# Fitting an antibody to the start of a protein chain

A methionine opens the chain of the DUF3892 domain-containing protein from Blastochloris viridis, offering a binder a flexible, oily side chain next to a polar backbone end. Our starting design, an antibody Fv, meets it with both heavy and light chains and also reaches a nearby helix and strands.

The target sequence: MAEYQVTHIRLSNGTTHQHITQLAIGGQWYTRQQVVDFIRSGHSFYTQVYGGSKTYLKVVDATPPYVQTFANNTPTDNLLSLPKAA

The starting design: VH: EVQLQQSGAELVRPGASVKLSCTTSGFTGSLALMHWVKQRPEQGLEWIGRLDLIIFETKYDPKFQGKATITVDTSSNTAYLHLSSLTSEDTAVYYCDGFPMSNPVAYWGPGTSVTVSS VL: DIVMTQSPSSLTVTTGEKVTMTCKSSQSLYSEAREKNFLTWYQQKPGQSPKLLIYWATKRASGVPDRFTGSGSGTDFTLSISGVQAEDLAVYYCQNVLHIPETFGAGTKLELK

The predicted pose of the binder on its target:
Amino acid sequence: MAEYQVTHIRLSNGTTHQHITQLAIGGQWYTRQQVVDFIRSGHSFYTQVYGGSKTYLKVVDATPPYVQTFANNTPTDNLLSLPKAA
Amino acid sequence: EVQLQQSGAELVRPGASVKLSCTTSGFTGSLALMHWVKQRPEQGLEWIGRLDLIIFETKYDPKFQGKATITVDTSSNTAYLHLSSLTSEDTAVYYCDGFPMSNPVAYWGPGTSVTVSS
Amino acid sequence: DIVMTQSPSSLTVTTGEKVTMTCKSSQSLYSEAREKNFLTWYQQKPGQSPKLLIYWATKRASGVPDRFTGSGSGTDFTLSISGVQAEDLAVYYCQNVLHIPETFGAGTKLELK
Repeated sequence: MAEYQVTHIRLSNGTTHQHITQLAIGGQWYTRQQVVDFIRSGHSFYTQVYGGSKTYLKVVDATPPYVQTFANNTPTDNLLSLPKAA
Repeated sequence: EVQLQQSGAELVRPGASVKLSCTTSGFTGSLALMHWVKQRPEQGLEWIGRLDLIIFETKYDPKFQGKATITVDTSSNTAYLHLSSLTSEDTAVYYCDGFPMSNPVAYWGPGTSVTVSS
Repeated sequence: DIVMTQSPSSLTVTTGEKVTMTCKSSQSLYSEAREKNFLTWYQQKPGQSPKLLIYWATKRASGVPDRFTGSGSGTDFTLSISGVQAEDLAVYYCQNVLHIPETFGAGTKLELK
């Protein structure tokens, strides 16, 4: 099982987690649905500020499903705080 | 579909080095991890290490530090296991094992037999 | 170094019987942050490469029959086969996939009487 840092996000017309359309891992872009599928397949994704601890992504079962970071079973905004690309 | 092909059997002398290959179709587009696993005759599985194909990071069992080196050539979809300073303890079948990004399935290669004899 | 201990080393059974084997790790394989147990089970038939059976301790891989059930948490894990069939004769390995090195257990060999 692998563990990957998300470094950047892309958003559609909006500013919430549901509007994240793509996530950058290892210099490559993946769609939200790809990352959902990767998490469901056993891989982990996290955000990490320099010198900080890892905060892991979970799938939120909505229609369509999306991803969000959680700490101590509490949703966080770490993913939305990442650099945004065009 | 991921399919793994491994290089042919090797018969080598003590002190030599060998380079084993594992070639995939879909290597850069579908696999997340490539593991290397050793199995000595009539014995269990030993994890050597892994290559992360997304971020190009390697991790090793400390027992294989200095013995084994994992590399990749993305232009040919081929991962390599380099074994150095061979001894009789290195006589084994060496498997590559591909783990995809999108499926909870492991794709094991057929293994490469390495025999170290004087 | 994480140690993976499988028991028993071998089992001899009759087809149709229920088989249970265990795997103990020297360290917890449960990740609180990810809420999963990072323990994998493999099947290796004679002369063949290993095959993934179970991941996250309890999830069957694609194409694995329902008679294979993984259970357990933390340090103690179990693989059960309900109604063993002739094609289930193999060595079964557990593997830690949380900690480096990703150590395998020594295996449990399943044989027919």

Numbering runs sequentially along each chain, not by an antibody scheme. Initially, the heavy-chain loop CDR-H2 rests on target Tyr4, CDR-H3 follows the helix end around target Phe38 and Ser41, and light-chain CDR-L1 reaches target Ser44, Tyr56 and Lys58. Every structure and binding effect here is a computer prediction, not a measurement.

## Heavy-chain Ile54→Val

With heavy-chain Ile54→Val, the variant ranks about level with the starting design, which remains the current lead. Valine is one carbon smaller but still rests against target Tyr4, and neighboring heavy-chain Ile55 now settles on that ring too.

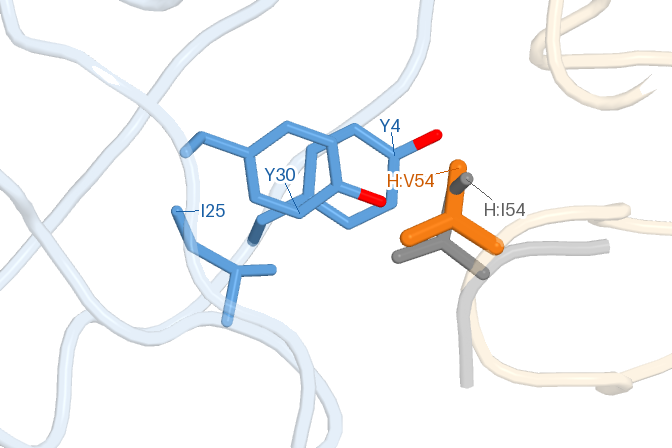
Heavy-chain Ile54→Val, with the old side chain gray, the new one orange, and target Tyr4, Ile25 and Tyr30 blue. Here and below, any dashes link polar atoms that lie close in one sampled model; a bond that most other predictions lack is treated as absent in the text.

## Heavy-chain Leu33→Asn, Ile55→Val, Ser102→Arg; light-chain Trp56→Tyr

Together, these four changes rank far lower, and the variant cannot be placed reliably on the target. In the current lead, heavy-chain Leu33 covers target Met1 and Ala2, while heavy-chain Ser102 sits against target Phe38 and Ser41. Making the first polar or the second bulky could spoil the fit, but no dependable contacts show this.

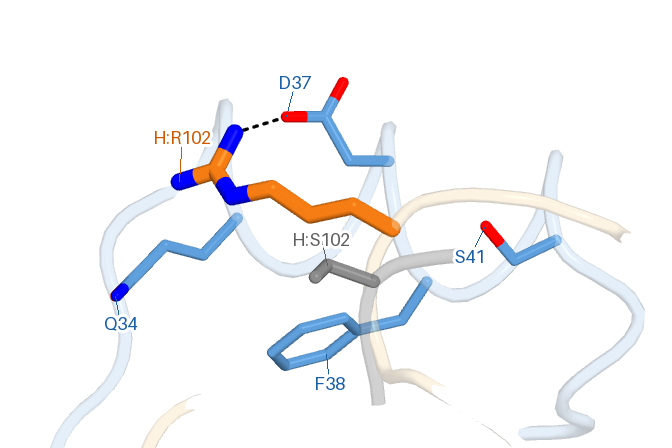
Heavy-chain Ser102→Arg beside target Asp37, Phe38 and Ser41.

## Light-chain Phe38→Met

Light-chain Phe38→Met ranks higher and becomes the current lead. Both side chains touch target Met1, but flexible methionine may fit around it better than a rigid ring. Nearby, light-chain Arg34 gives up its salt bridge to target Glu3 and hydrogen-bonds to the backbone of target Ala2.

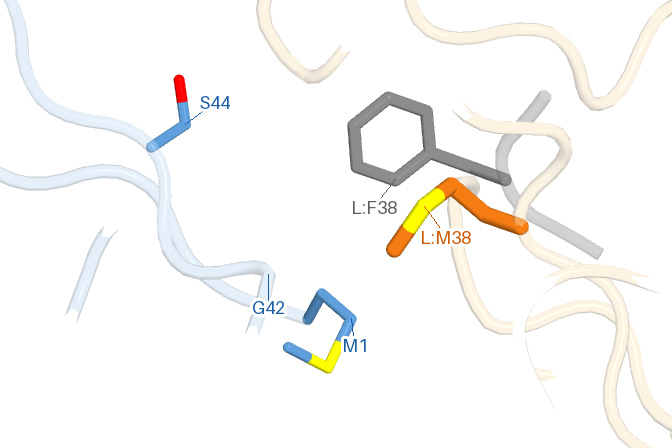
Light-chain Phe38→Met with target Met1, Gly42 and Ser44.

## Heavy-chain Leu33→Asn, Pro100→Arg

Pairing heavy-chain Leu33→Asn with Pro100→Arg gives a variant that ranks lower. The asparagine trades leucine's contact with target Met1 for a hydrogen bond to target Tyr4, and the arginine's backbone bonds to target His43. Met1 also loses a hydrogen bond from heavy-chain Arg50 and packing from light-chain Val97, which may outweigh those gains.

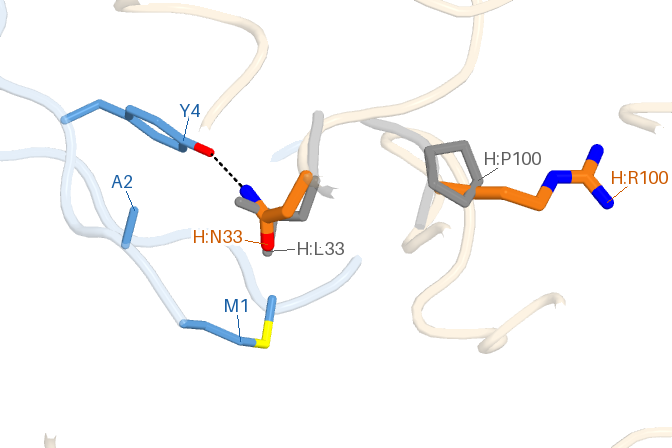
Heavy-chain Leu33→Asn and Pro100→Arg with target Met1, Ala2 and Tyr4.

## Light-chain Ala33→Pro, Val97→Asp

The variant carrying light-chain Ala33→Pro and Val97→Asp ranks higher, and both changes are kept. Proline lies against target Tyr56 as alanine did, perhaps stiffening its loop. Aspartate preserves the backbone hydrogen bond with target Met1 but gives up valine's packing there. The contacts alone do not explain the gain.

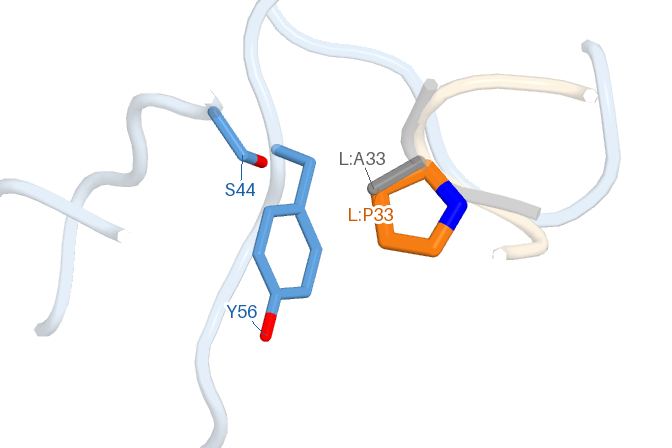
Light-chain Ala33→Pro next to target Ser44 and Tyr56.

## Heavy-chain Ile55→Val; light-chain Glu35→Lys

Heavy-chain Ile55→Val with light-chain Glu35→Lys ranks lower. Valine keeps the contact with target Tyr4, but lysine puts a positive charge beside target Lys58, where glutamate formed a salt bridge. Turning attraction into repulsion is the likelier cause.

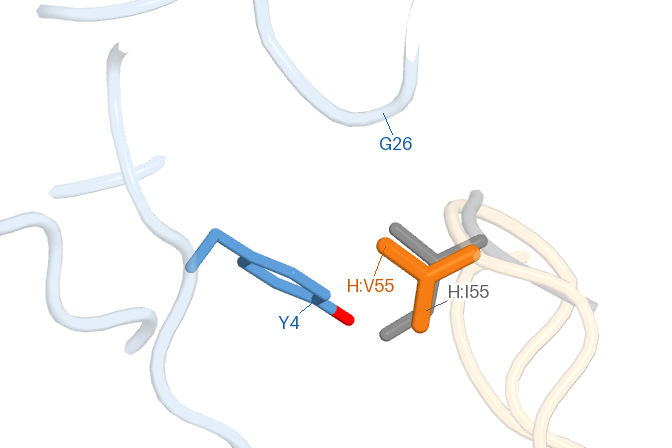
Heavy-chain Ile55→Val near target Tyr4 and Gly26.

## Heavy-chain Pro104→Leu; light-chain Trp56→Tyr

The design ranks lower with heavy-chain Pro104→Leu and light-chain Trp56→Tyr. Leucine touches target Ser41 as proline did, while tyrosine exchanges tryptophan's packing on target Arg40 and Ser41 for a hydrogen bond to the backbone of Gly42. The cost may lie in losing the broad ring, proline's rigidity, or both.

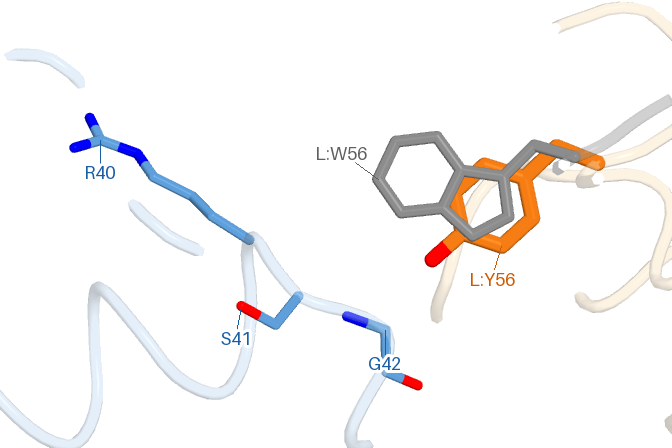
Light-chain Trp56→Tyr alongside target Arg40, Ser41 and Gly42.

## Heavy-chain Ser30→Ile, Met101→Arg, Asn103→Thr; light-chain Ile100→Leu

This set of changes ranks higher, and all four enter the current lead. Heavy-chain Thr103 hydrogen-bonds through its backbone to target Ser41, which asparagine only grazed, and heavy-chain Arg101 takes over methionine's contact with target Phe38. The other two positions make no lasting contact before or after. Light-chain Glu102 also gains a bond to the backbone of target Met1. Better backbone alignment may be the benefit, though no single change can be credited.

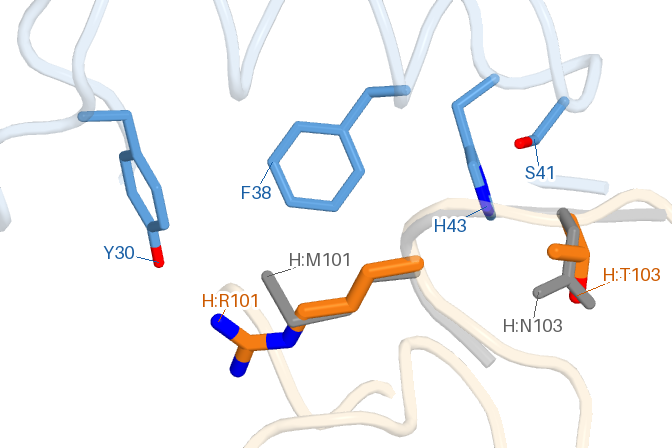
Heavy-chain Met101→Arg and Asn103→Thr with target Tyr30, Phe38, Ser41 and His43.

## Heavy-chain Ile55→Val, Arg101→Met; light-chain Glu32→Gln, Arg34→Lys

Combined, these changes rank lower. The restored methionine touches more of the target, including Tyr4, His43 and Phe45, so extra contact is no guarantee of progress. Light-chain Lys34 bonds to target Ser44 but lacks arginine's hydrogen bonds to the backbones of target Ala2 and Gly42. Arginine's forked tip may bridge those segments better than a single amine can.

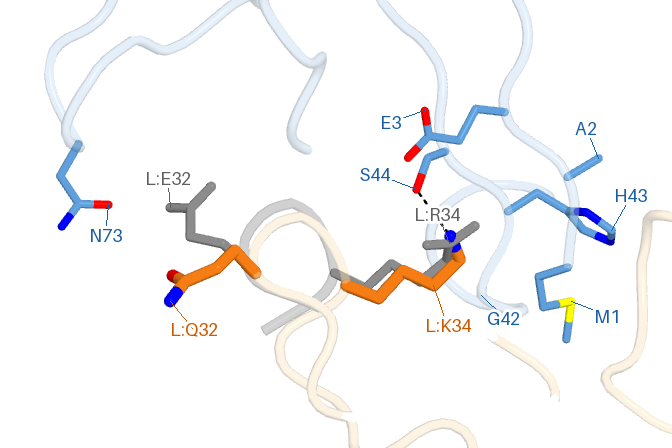
Light-chain Arg34→Lys and Glu32→Gln with target Met1, Ala2, Gly42, His43 and Ser44.

## Light-chain Pro33→Asp, Leu98→Val

Light-chain Pro33→Asp plus Leu98→Val ranks lower than the current lead. Aspartate still touches target Tyr56 and adds a hydrogen bond to target Ser44, but it brings negative charge close to target Glu3. That repulsion is a plausible cause, since light-chain position 98 has no consistent contact in either form.

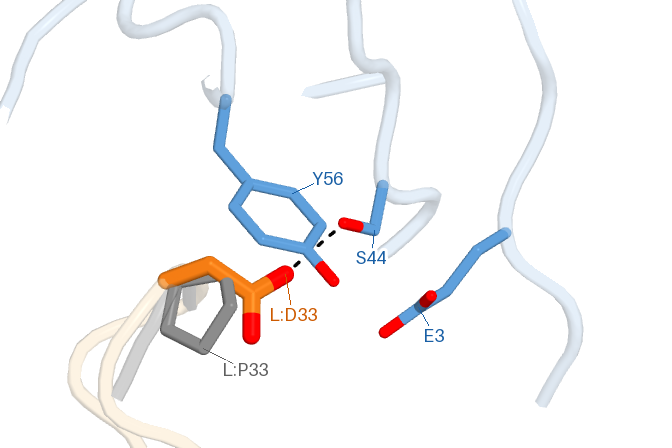
Light-chain Pro33→Asp among target Glu3, Ser44 and Tyr56.

## Heavy-chain Leu33→Lys, Ile55→Asp; light-chain Pro33→Tyr, Arg34→Leu

With these four changes the design ranks far lower, and its docking is too uncertain to interpret. The heavy-chain changes put charges where oily side chains met target Met1 and Tyr4. The light-chain changes add bulk by target Tyr56 and remove arginine's hydrogen-bonding tip. Any of these could contribute.

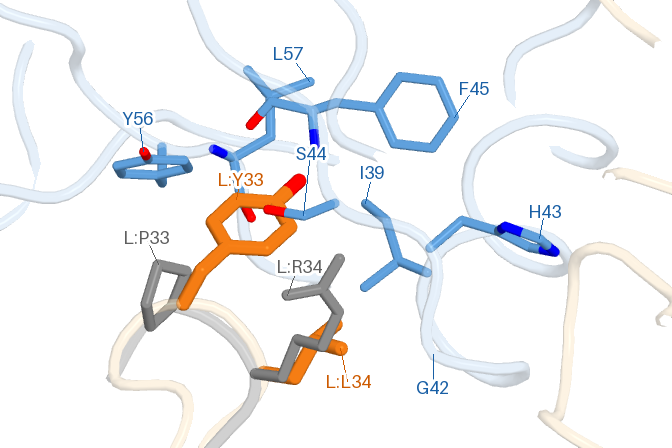
Light-chain Arg34→Leu and Pro33→Tyr, overlaid on the earlier design's pose, with target Gly42, Ser44 and Tyr56.

## Heavy-chain Leu33→Phe, Arg101→Leu, Ser102→Gln, Thr103→Leu

The variant with these heavy-chain changes ranks lower. The new residues preserve contacts with target Met1, Phe38 and Ser41 and even add packing. Elsewhere, however, heavy-chain Arg50 and light-chain Glu102 lose their hydrogen bonds to the backbone of target Met1, suggesting that the target's chain end sits less comfortably.

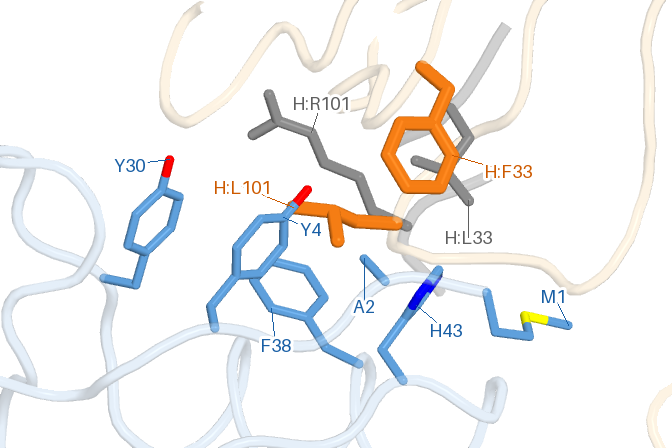
Heavy-chain Arg101→Leu and Leu33→Phe with target Met1, Ala2, Phe38 and His43.

## Heavy-chain Ile54→Val, Phe99→Asp

Heavy-chain Ile54→Val with Phe99→Asp ranks higher, giving a new current lead. Valine keeps target Tyr4 and Phe38 and adds Tyr30. Aspartate stays against target Met1 but lets go of target His43, which heavy-chain Ala32 now touches, and heavy-chain Arg101 gains a backbone hydrogen bond with target Phe38.

Valine alone made little difference in the starting design, which points to aspartate or the combination. An acid might suit the target's positively charged amino terminus, although no such salt bridge appears.

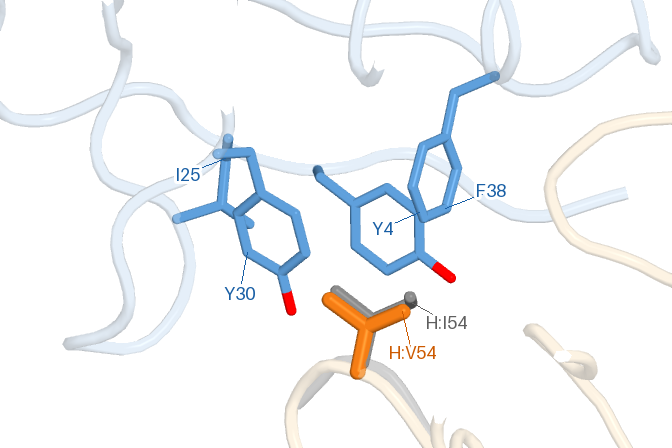
Heavy-chain Ile54→Val with target Tyr4, Ile25, Tyr30 and Phe38.

## Heavy-chain Ser102→Tyr, Pro104→Ala

After heavy-chain Ser102→Tyr and Pro104→Ala, the design ranks lower. Tyrosine leans on target Arg40 and Ser41 but loses serine's backbone hydrogen bond to Ser41, and alanine drops proline's contact there. Heavy-chain Pro100 and Arg101 also lose backbone bonds to target His43 and Phe38, as though the loop has slipped.

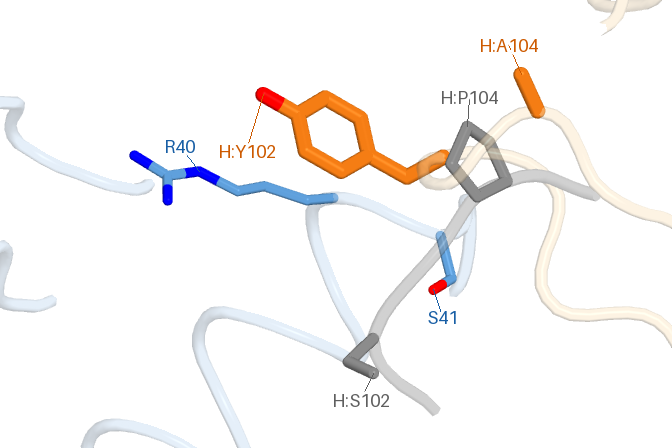
Heavy-chain Ser102→Tyr and Pro104→Ala by target Arg40 and Ser41, with the old binder overlaid on the new pose.

## Heavy-chain Asp52→Tyr, Ser102→Arg, Thr103→Ile; light-chain Arg34→Thr

This combination ranks far lower and yields no trustworthy complex. Every replaced residue makes hydrogen bonds in the current lead: heavy-chain Asp52 to target Tyr4, heavy-chain Ser102 and Thr103 to target Ser41, and light-chain Arg34 to target Ala2, Gly42 and Ser44. Disturbing them together probably removes too much support.

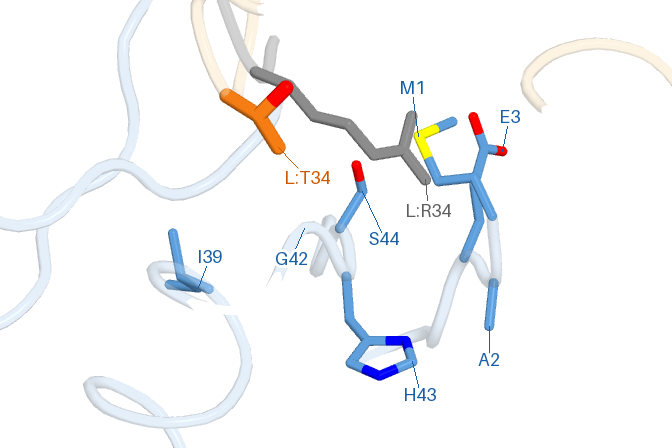
Light-chain Arg34→Thr with target Ala2, Glu3, Gly42 and Ser44.

## Heavy-chain Ser102→Thr; light-chain Pro33→Ile

Heavy-chain Ser102→Thr and light-chain Pro33→Ile together rank far lower. Threonine touches target Asp37 instead of bonding to target Ser41. Isoleucine still meets target Tyr56, but light-chain Glu32 loses its salt bridge to target Lys58, and light-chain Arg34 and Trp56 lose packing on target Ser44 and Gly42. Both new side chains branch close to the backbone, which may reshape these particular loops.

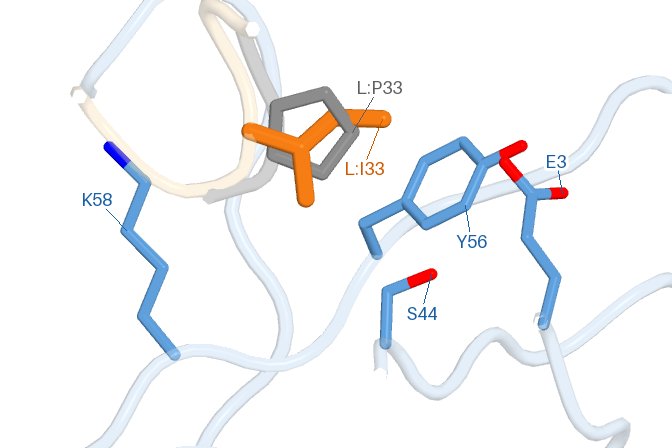
Light-chain Pro33→Ile near target Glu3, Ser44, Tyr56 and Lys58.

## Heavy-chain Asp99→Glu, Ser102→Thr, Thr103→His; light-chain Asp97→Thr

The variant bearing these changes ranks lower. The longer glutamate reaches the backbone of target Met1 and touches target His43, but light-chain Thr97 only brushes Met1, where aspartate formed hydrogen bonds. Heavy-chain positions 102 and 103 both lose their backbone bonds to target Ser41. Those losses seem to outweigh glutamate's gains.

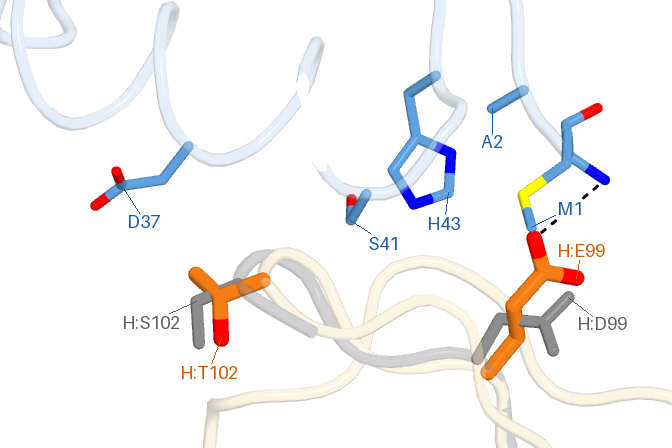
Heavy-chain Asp99→Glu and Ser102→Thr with target Met1, Asp37, Ser41 and His43.

## The resulting design

The best design is the one reached with heavy-chain Ile54→Val and Phe99→Asp. It also carries heavy-chain Ser30→Ile, Met101→Arg and Asn103→Thr, and light-chain Ala33→Pro, Phe38→Met, Val97→Asp and Ile100→Leu. It ranks far higher than the start, and its interface is predicted with confidence.

The final sequence: VH: EVQLQQSGAELVRPGASVKLSCTTSGFTGILALMHWVKQRPEQGLEWIGRLDLVIFETKYDPKFQGKATITVDTSSNTAYLHLSSLTSEDTAVYYCDGDPRSTPVAYWGPGTSVTVSS VL: DIVMTQSPSSLTVTTGEKVTMTCKSSQSLYSEPREKNMLTWYQQKPGQSPKLLIYWATKRASGVPDRFTGSGSGTDFTLSISGVQAEDLAVYYCQNDLHLPETFGAGTKLELK

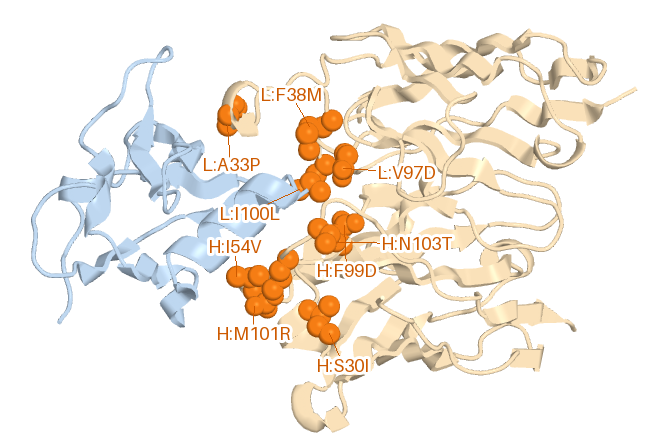
The final complex, with the target pale blue, the binder pale orange, and side chains that differ from the start as orange spheres.

## What this target wants from a binder

Around target Met1, the predictions favor a mixed pocket: nonpolar heavy-chain Leu33 and flexible light-chain Met38, with aspartates at heavy-chain 99 and light-chain 97. Only the methionine's benefit is isolated, so the other preferences are inferred from grouped changes.

Along target Phe38, Ser41 and His43, they favor a CDR-H3 that hydrogen-bonds through its backbone, with heavy-chain Arg101, a small Ser102 and Thr103 between prolines. Every variant replacing that serine ranks lower, though always with other changes present. Light-chain Trp56 supplies a broad ring alongside, while target Tyr4 is met by a hydrogen bond from heavy-chain Asp52 and branched, oily side chains at heavy-chain 54 and 55.

In CDR-L1, the favored arrangement has compact light-chain Pro33 on target Tyr56, light-chain Arg34 bridging target Ala2, Gly42 and Ser44, and light-chain Glu32 and Glu35 facing target Lys58. The predictions argue against like charges beside target Glu3 or Lys58, polar replacements for heavy-chain Leu33, and extra packing that comes at the expense of CDR-H3's backbone hydrogen bonds.